# Designing an antibody against hypoxanthine phosphoribosyltransferase

Target sequence: MARIKLIDKVFETSITETQIQEHVKAVADRINKDMADKNPLLLAVLNGSFMFAADLMRMLTIPCEISFVKLASYQGTTSTGKIKEVIGINEDLAGRTVIIVEDIVESGLTIKRMIESLGTRSPKSIHICTLLIKPDRLTVPLDVEYAAFEIPNDFIVGYGLDYNQQGRNLRDIYTVVEE

Starting antibody Fv: VH: DVQLQESGPSLVKPSQTLSLTCSVTGDSITYEFWSWIRKFPGNRLEYMGFVFNGGITYYNPSLKSRISITRDTSKNQYYLDLNSVTTEDTATYYCANFIGEYWGQGTLVTVSA VL: DIVLTQSPATLSVTPGNSVSLSCRASQSVGKRLHWYQQKSHESPRLLIKYATTLNSGIPSRFSGSGSGTDFTLSINSVETEDFGMYFCQQTNGGLYTFGGGTKLEIK

Predicted complex (target, then binder):
Amino acid sequence: MARIKLIDKVFETSITETQIQEHVKAVADRINKDMADKNPLLLAVLNGSFMFAADLMRMLTIPCEISFVKLASYQGTTSTGKIKEVIGINEDLAGRTVIIVEDIVESGLTIKRMIESLGTRSPKSIHICTLLIKPDRLTVPLDVEYAAFEIPNDFIVGYGLDYNQQGRNLRDIYTVVEE
Amino acid sequence: DVQLQESGPSLVKPSQTLSLTCSVTGDSITYEFWSWIRKFPGNRLEYMGFVFNGGITYYNPSLKSRISITRDTSKNQYYLDLNSVTTEDTATYYCANFIGEYWGQGTLVTVSA
Amino acid sequence: DIVLTQSPATLSVTPGNSVSLSCRASQSVGKRLHWYQQKSHESPRLLIKYATTLNSGIPSRFSGSGSGTDFTLSINSVETEDFGMYFCQQTNGGLYTFGGGTKLEIK
């Protein structure tokens, strides 16, 4: 297993590029089968999902659309409790099959808040696709339909995930090592 | 192919809780929005609310203090609880998916002493 | 609250003729307006979704038009099976309200 240093932390390879591509392909195959006649709209949550979303789209063989959103955790929970969008959605969601694309699902709270916001736009259905899920961290009773990997509660980087904006361009996924 | 069926009591006393079950067959309830709607005497329809994944709900504000909608995906069922009913809650209750592509047959619930 | 006003309350028609049913919203609902038919002792049946989209299995003599506040359901060459109640519903946030209905009856 290769080791790398990002800033003040050392990381070790935990999921290789080959494993990532195999599991992303398996997710794509399921979506291709399930959504063949639904023209799904993928809503990819920036920044961390960008690499997963790109690979996923290249493996989808059905009519589909993609848009990107970027959420701010800061002012998104003002006195109204609503998520603030840094980059919003202009597409008409009415009657659409929507697939939220995330890099990682931990507590599920961000996705729950997204669904609450998106539901006001009358989509037909909302589905969740994530590269990684930490099932032990999940506090929302959320059924996640498409997950490429289930992982323990570790700190990870690579393939779009970052440590202080570093490491998103790594081909493999790395886990922090104790030092 | 998708079918919805309401079940529950047809008579409820004032101040009690009205509890109904919607059983869905032919498809999974997991990833869609599922609704309760009622029709009063005189043909007035009222949207009561929906339930979705993650325990996400919407409730008609006029019912918000009294209504609860829940689901059990392992049974492919969702539920209505309406607390503190009065005779004004007498209606035919329907379950349906959010945009009304599928409806149950409806169940008449009478609230009387 | 968004109020939907349907007119007329009752519409009498001879089979074979065409009709239009009106639904007016008190504020814009975009295209989030749906049309239902309900016959005696039956559940509502979705005809038109999102103002203009014909629901699967609905005869092409039904069509919907409009956006914003003014919406129309059209029935081209009414058949005897078309008689009954017609409701509009909006799903543009808030209360997801229904109109009061239009009764379509034989002349």

The site on hypoxanthine phosphoribosyltransferase spans a helix (K112 to R121), a loop and strand (S122 to I128), and loops around A94 and D143. Initially, heavy Y31 hydrogen-bonds to the strand backbone, heavy F33 and F52 lie across helix and strand, and heavy R71 and E101 form salt bridges with D143 and K124. The light chain sits near A94 and S122.

Antibody residues are marked heavy or light, and all others belong to the target. Numbering is sequential along each chain. All structures and outcomes here are predicted by a model, and none is measured.

## R to Y at light position 32

What does trading charge for an aromatic ring do in CDR-L1?

Result: Computed binding goes up. Arginine rests against R121, whereas tyrosine lies on A94 and S122, and heavy N53 gains contact with L142. Removing a positive charge beside R121 plausibly helps. This design becomes the baseline.

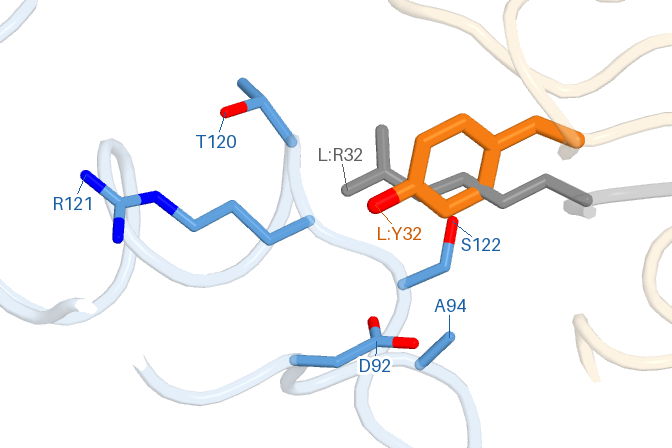
R to Y at light position 32 near A94, R121 and S122, with the old side chain gray, the new one orange and target residues blue. Dashes in these pictures mark polar contacts in a single prediction; a bond that most other predictions lack is treated as absent in the text.

## Y to H at heavy position 102

Does a smaller ring suit the end of CDR-H3?

Result: The calculation disfavors it. Tyrosine only grazes K124, and histidine has no lasting contact. Light Y32 gains a hydrogen bond to D92, but heavy G54 loses its bond to P141 and heavy I56 leaves E116, suggesting an indirect cost.

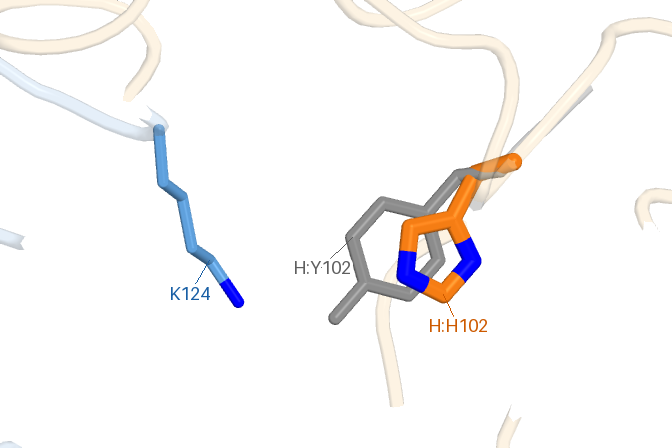
Y to H at heavy position 102, beside K124.

## I to K at heavy position 56

How does lysine fare where CDR-H2 meets the helix?

Result: Computed binding drops sharply. Isoleucine nestles against K112, I115 and E116, while the lysine design has no reliable placement. Although lysine could pair with E116, this patch probably needs a nonpolar partner.

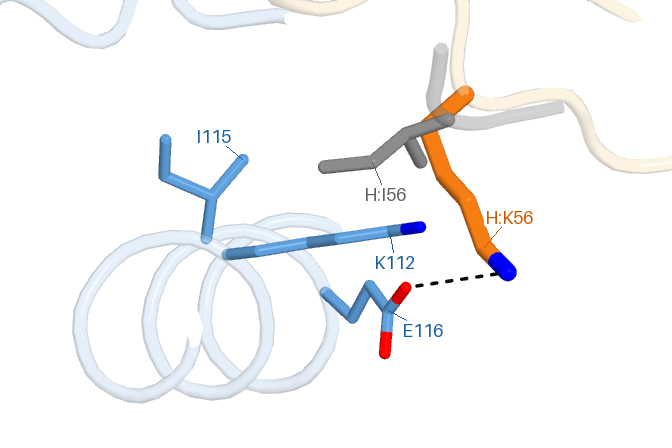
I to K at heavy position 56, with K112, I115 and E116.

## G to T at heavy position 54, F to Y at heavy position 98

What if CDR-H2 and CDR-H3 each gain a hydroxyl?

Result: The pair is strongly disfavored. Glycine's backbone bond to P141 gives way to threonine's with D143, plus packing against I115 and I128. Tyrosine keeps phenylalanine's S122 contact and adds K124. However, the antibody shifts, and heavy Y31 loses its backbone bond to I126. That may outweigh the gains, though neither replacement can be blamed alone.

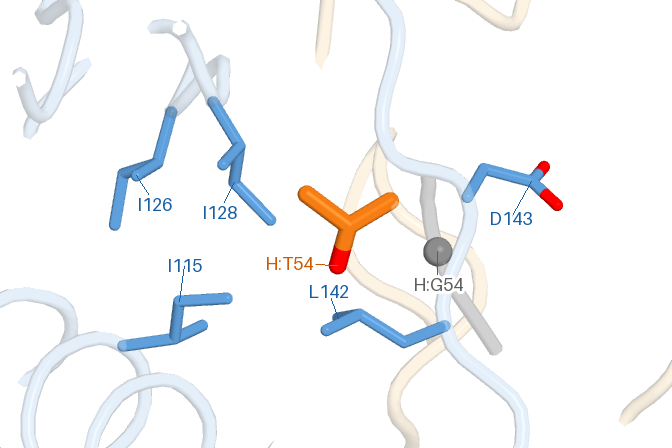
G to T at heavy position 54 near I115, I128 and D143, with the old binder laid onto the new pose.

## Y to F at heavy position 102 and light position 32

Do these tyrosines need their hydroxyls?

Result: Computed binding falls steeply. In the baseline, heavy Y102 brushes K124 and light Y32 covers A94 and S122. The new complex cannot be modelled with confidence, and those contacts do not explain why or reveal which replacement matters.

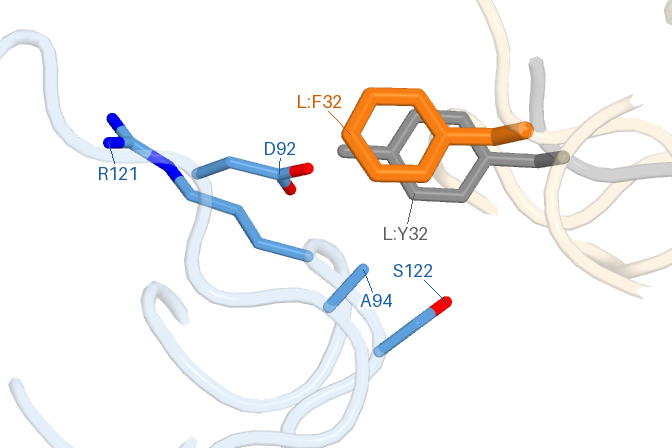
Y to F at light position 32, with D92, A94, R121 and S122.

## Y to V at heavy position 31

Can valine stand in for this CDR-H1 ring?

Result: The calculation strongly disfavors it. Tyrosine lies against H127, D143 and E145 while its backbone bonds to I126. With valine, no dependable arrangement emerges. The broad ring may hold that backbone pairing in place.

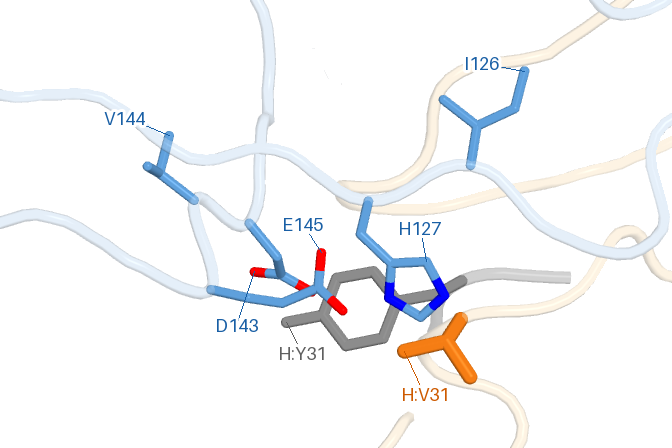
Y to V at heavy position 31, near I126, H127, D143 and E145.

## F to S at heavy position 33

What does a small polar residue do further along CDR-H1?

Result: Computed binding goes far down. Phenylalanine covers G119 and I126, but serine merely skims K124. Heavy N53 and F98 find new contacts, while heavy G54 loses its P141 bond. The rearrangement apparently cannot replace the ring's nonpolar packing.

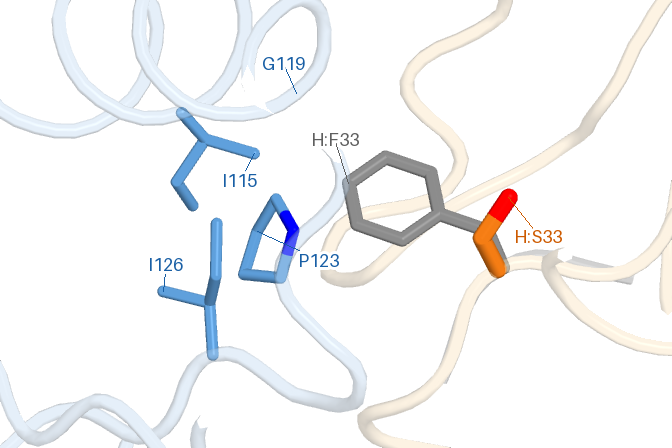
F to S at heavy position 33, with I115, G119, P123 and I126.

## F to Y at heavy position 33

What if the ring stays and gains a hydroxyl?

Result: This design is heavily disfavored. Phenylalanine's fit against G119 and I126 gives way to an uncertain pose. There may be neither room nor a hydrogen-bond partner for the hydroxyl.

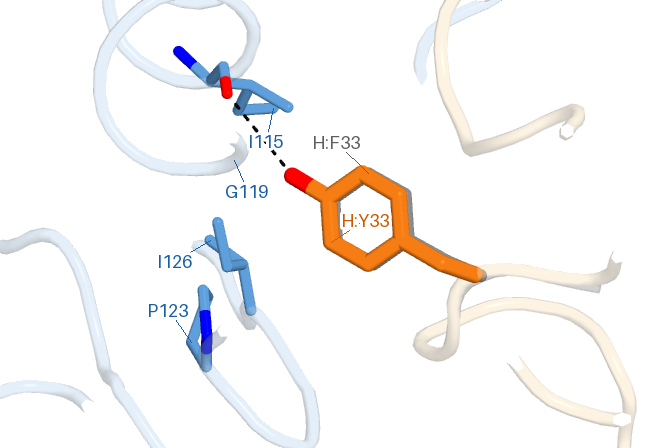
F to Y at heavy position 33, near G119 and I126.

## Y to V at heavy position 31, F to L at heavy position 33

Can aliphatic side chains serve at both positions?

Result: Computed binding declines greatly. The baseline rings reach G119, I126, H127, D143 and E145, whereas this design finds no convincing placement. Valine alone is already very costly, so leucine's effect is unclear.

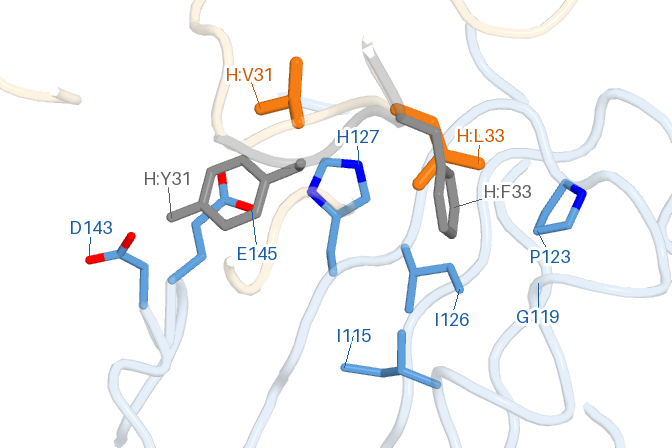
Y to V at heavy position 31 and F to L at heavy position 33, laid onto the earlier pose near G119, I126 and H127.

## Y to F at light position 96

Does this CDR-L3 hydroxyl matter?

Result: Computed binding is essentially unchanged. Neither ring touches the target consistently, which probably explains the indifference. The baseline keeps tyrosine.

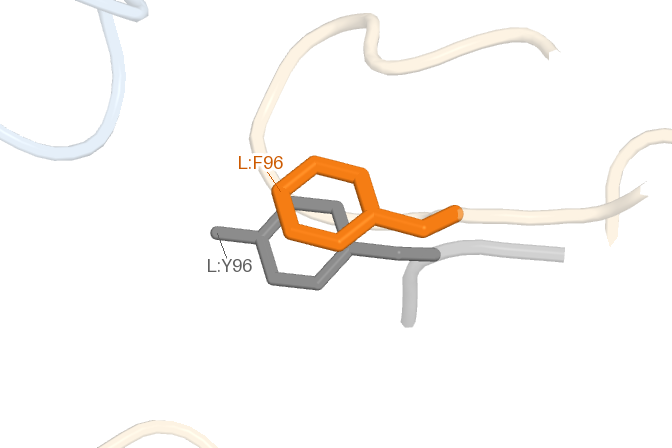
Y to F at light position 96, with no target residue close enough to draw.

## Y to P at heavy position 31, F to W at heavy position 33

How does CDR-H1 take a stiffer backbone and a larger ring?

Result: The calculation disfavors this by a wide margin. The old contacts around G119, I126 and H127 yield to an unresolved pose. Proline lacks a backbone hydrogen-bond donor and tryptophan may crowd the helix, but their effects cannot be separated.

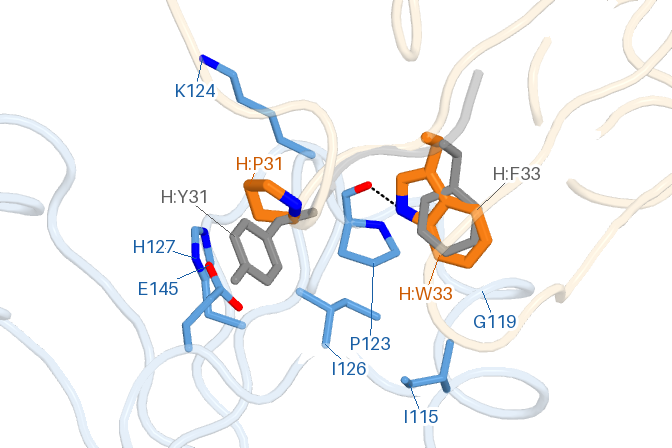
Y to P at heavy position 31 and F to W at heavy position 33, near G119, I126 and H127.

## I to T at heavy position 99

Is a more polar residue useful within CDR-H3?

Result: Computed binding goes down. Isoleucine has no stable contact in this baseline, and threonine only brushes S122 and P123. Heavy Y31 gains a hydrogen bond to D143, but the heavy R71 salt bridge, the heavy G54 bond and heavy I56's E116 contact disappear. Isoleucine may support the interface indirectly.

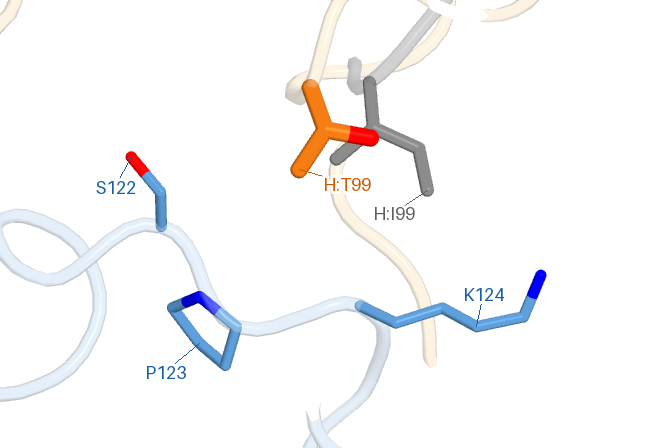
I to T at heavy position 99, with S122, P123 and K124.

## Y to F at light position 50

What follows from removing a hydroxyl in CDR-L2?

Result: The calculation favors it. Tyrosine touches A94 and G95 and hydrogen-bonds to the backbones of G95 and S122. Phenylalanine simply packs against all of them. Perhaps those bonds do not repay the cost of taking the hydroxyl out of water. The replacement joins the baseline.

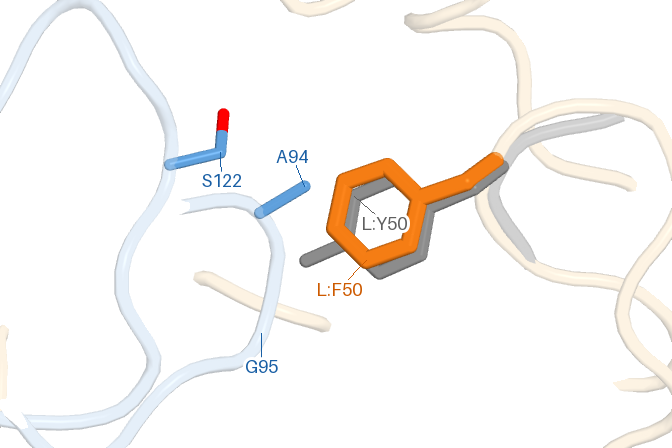
Y to F at light position 50, with A94, G95 and S122.

## I to F at heavy position 56

Does the helix suit a larger hydrophobic partner?

Result: Computed binding decreases. Phenylalanine retains E116 but loses isoleucine's contacts with K112 and I115, and heavy I99 loses a K124 contact present in this baseline. Shape seems to matter alongside hydrophobicity.

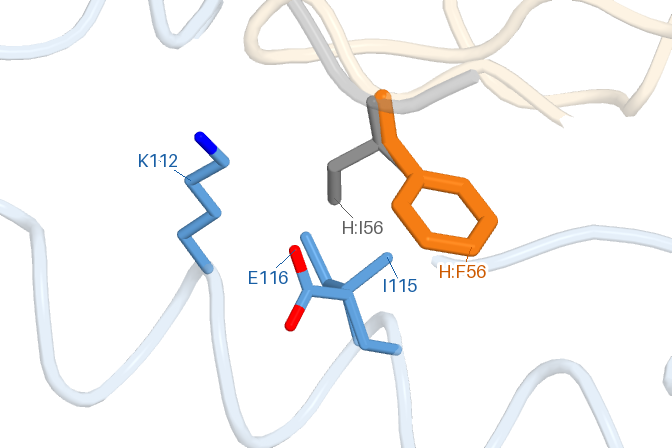
I to F at heavy position 56, beside K112, I115 and E116.

## I to D at heavy position 56

What about a negative charge here?

Result: Aspartate is strongly disfavored. Where isoleucine sits against the helix, this design has no trustworthy pose. Repulsion from E116 is possible, but lysine's similar outcome points to lost nonpolar packing.

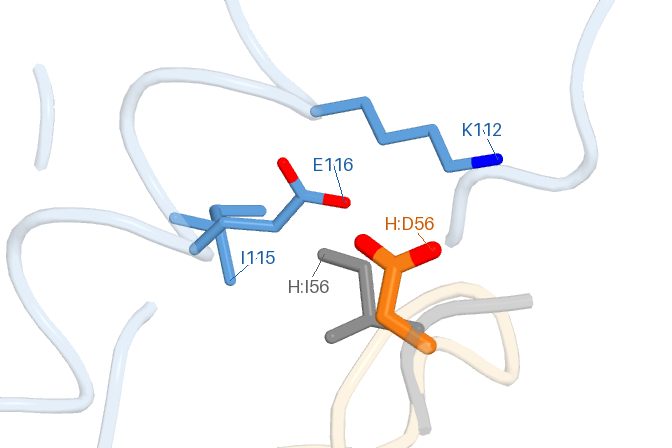
I to D at heavy position 56, near K112, I115 and E116.

## I to V at heavy position 56, T to L at light position 91

What happens when CDR-H2 loses a little bulk and CDR-L3 gains some?

Result: Computed binding rises. Valine preserves isoleucine's contacts with K112, I115 and E116. Threonine is only in glancing contact with S122 in this baseline, whereas leucine hydrogen-bonds to it through its own backbone. Neither replacement can claim the gain alone, and both enter the baseline.

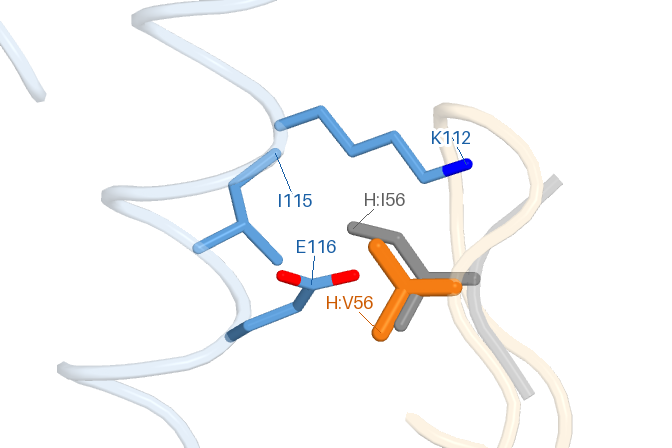
I to V at heavy position 56, with K112, I115 and E116.

## N to D at heavy position 53

Can an acid replace this CDR-H2 amide?

Result: The calculation disfavors it. Aspartate keeps the bond to the D143 backbone, while its packing moves from D143 to L142. Heavy Y31 gains a hydrogen bond to D143, but heavy R71 loses its salt bridge. Negative charge beside D143 is a plausible cause, and asparagine stays.

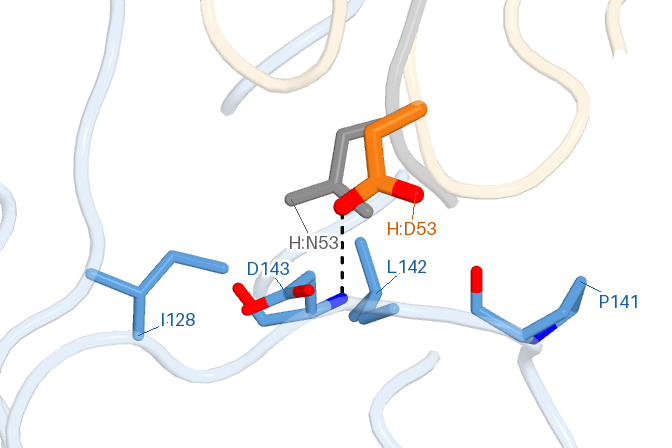
N to D at heavy position 53, with I128, P141, L142 and D143.

## The resulting design and what the target wants

The best design carries R to Y at light position 32, Y to F at light position 50, T to L at light position 91 and I to V at heavy position 56. Its computed binding is far above the start, and its interface is confidently predicted.

Final sequence: VH: DVQLQESGPSLVKPSQTLSLTCSVTGDSITYEFWSWIRKFPGNRLEYMGFVFNGGVTYYNPSLKSRISITRDTSKNQYYLDLNSVTTEDTATYYCANFIGEYWGQGTLVTVSA VL: DIVLTQSPATLSVTPGNSVSLSCRASQSVGKYLHWYQQKSHESPRLLIKFATTLNSGIPSRFSGSGSGTDFTLSINSVETEDFGMYFCQQLNGGLYTFGGGTKLEIK

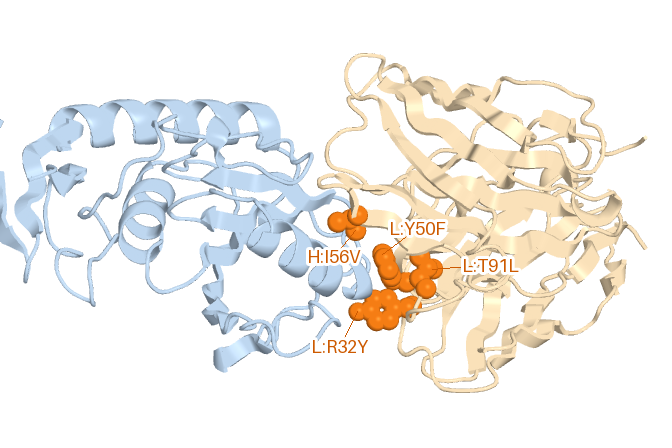
The whole final complex, with the target pale blue, the antibody pale orange and changed side chains as orange spheres.

The predictions favor an aromatic core of heavy Y31, F33 and F52 around I126, with a compact, branched nonpolar residue at heavy position 56. Neutral heavy N53 and flexible heavy G54 bond to the target backbone at D143 and P141. Around A94 and S122, the preference is for light Y32 and F50, with light L91 favored alongside heavy V56. Salt bridges complete the modelled interface: heavy R71 with D143, heavy E32 and E101 with K124, and light K31 with D92.

The predictions discourage replacing the CDR-H1 rings, putting charge or a large ring at heavy position 56, and placing an acid beside D143. They also favor keeping heavy I99 and Y102, where even sparse contact does not make a replacement harmless.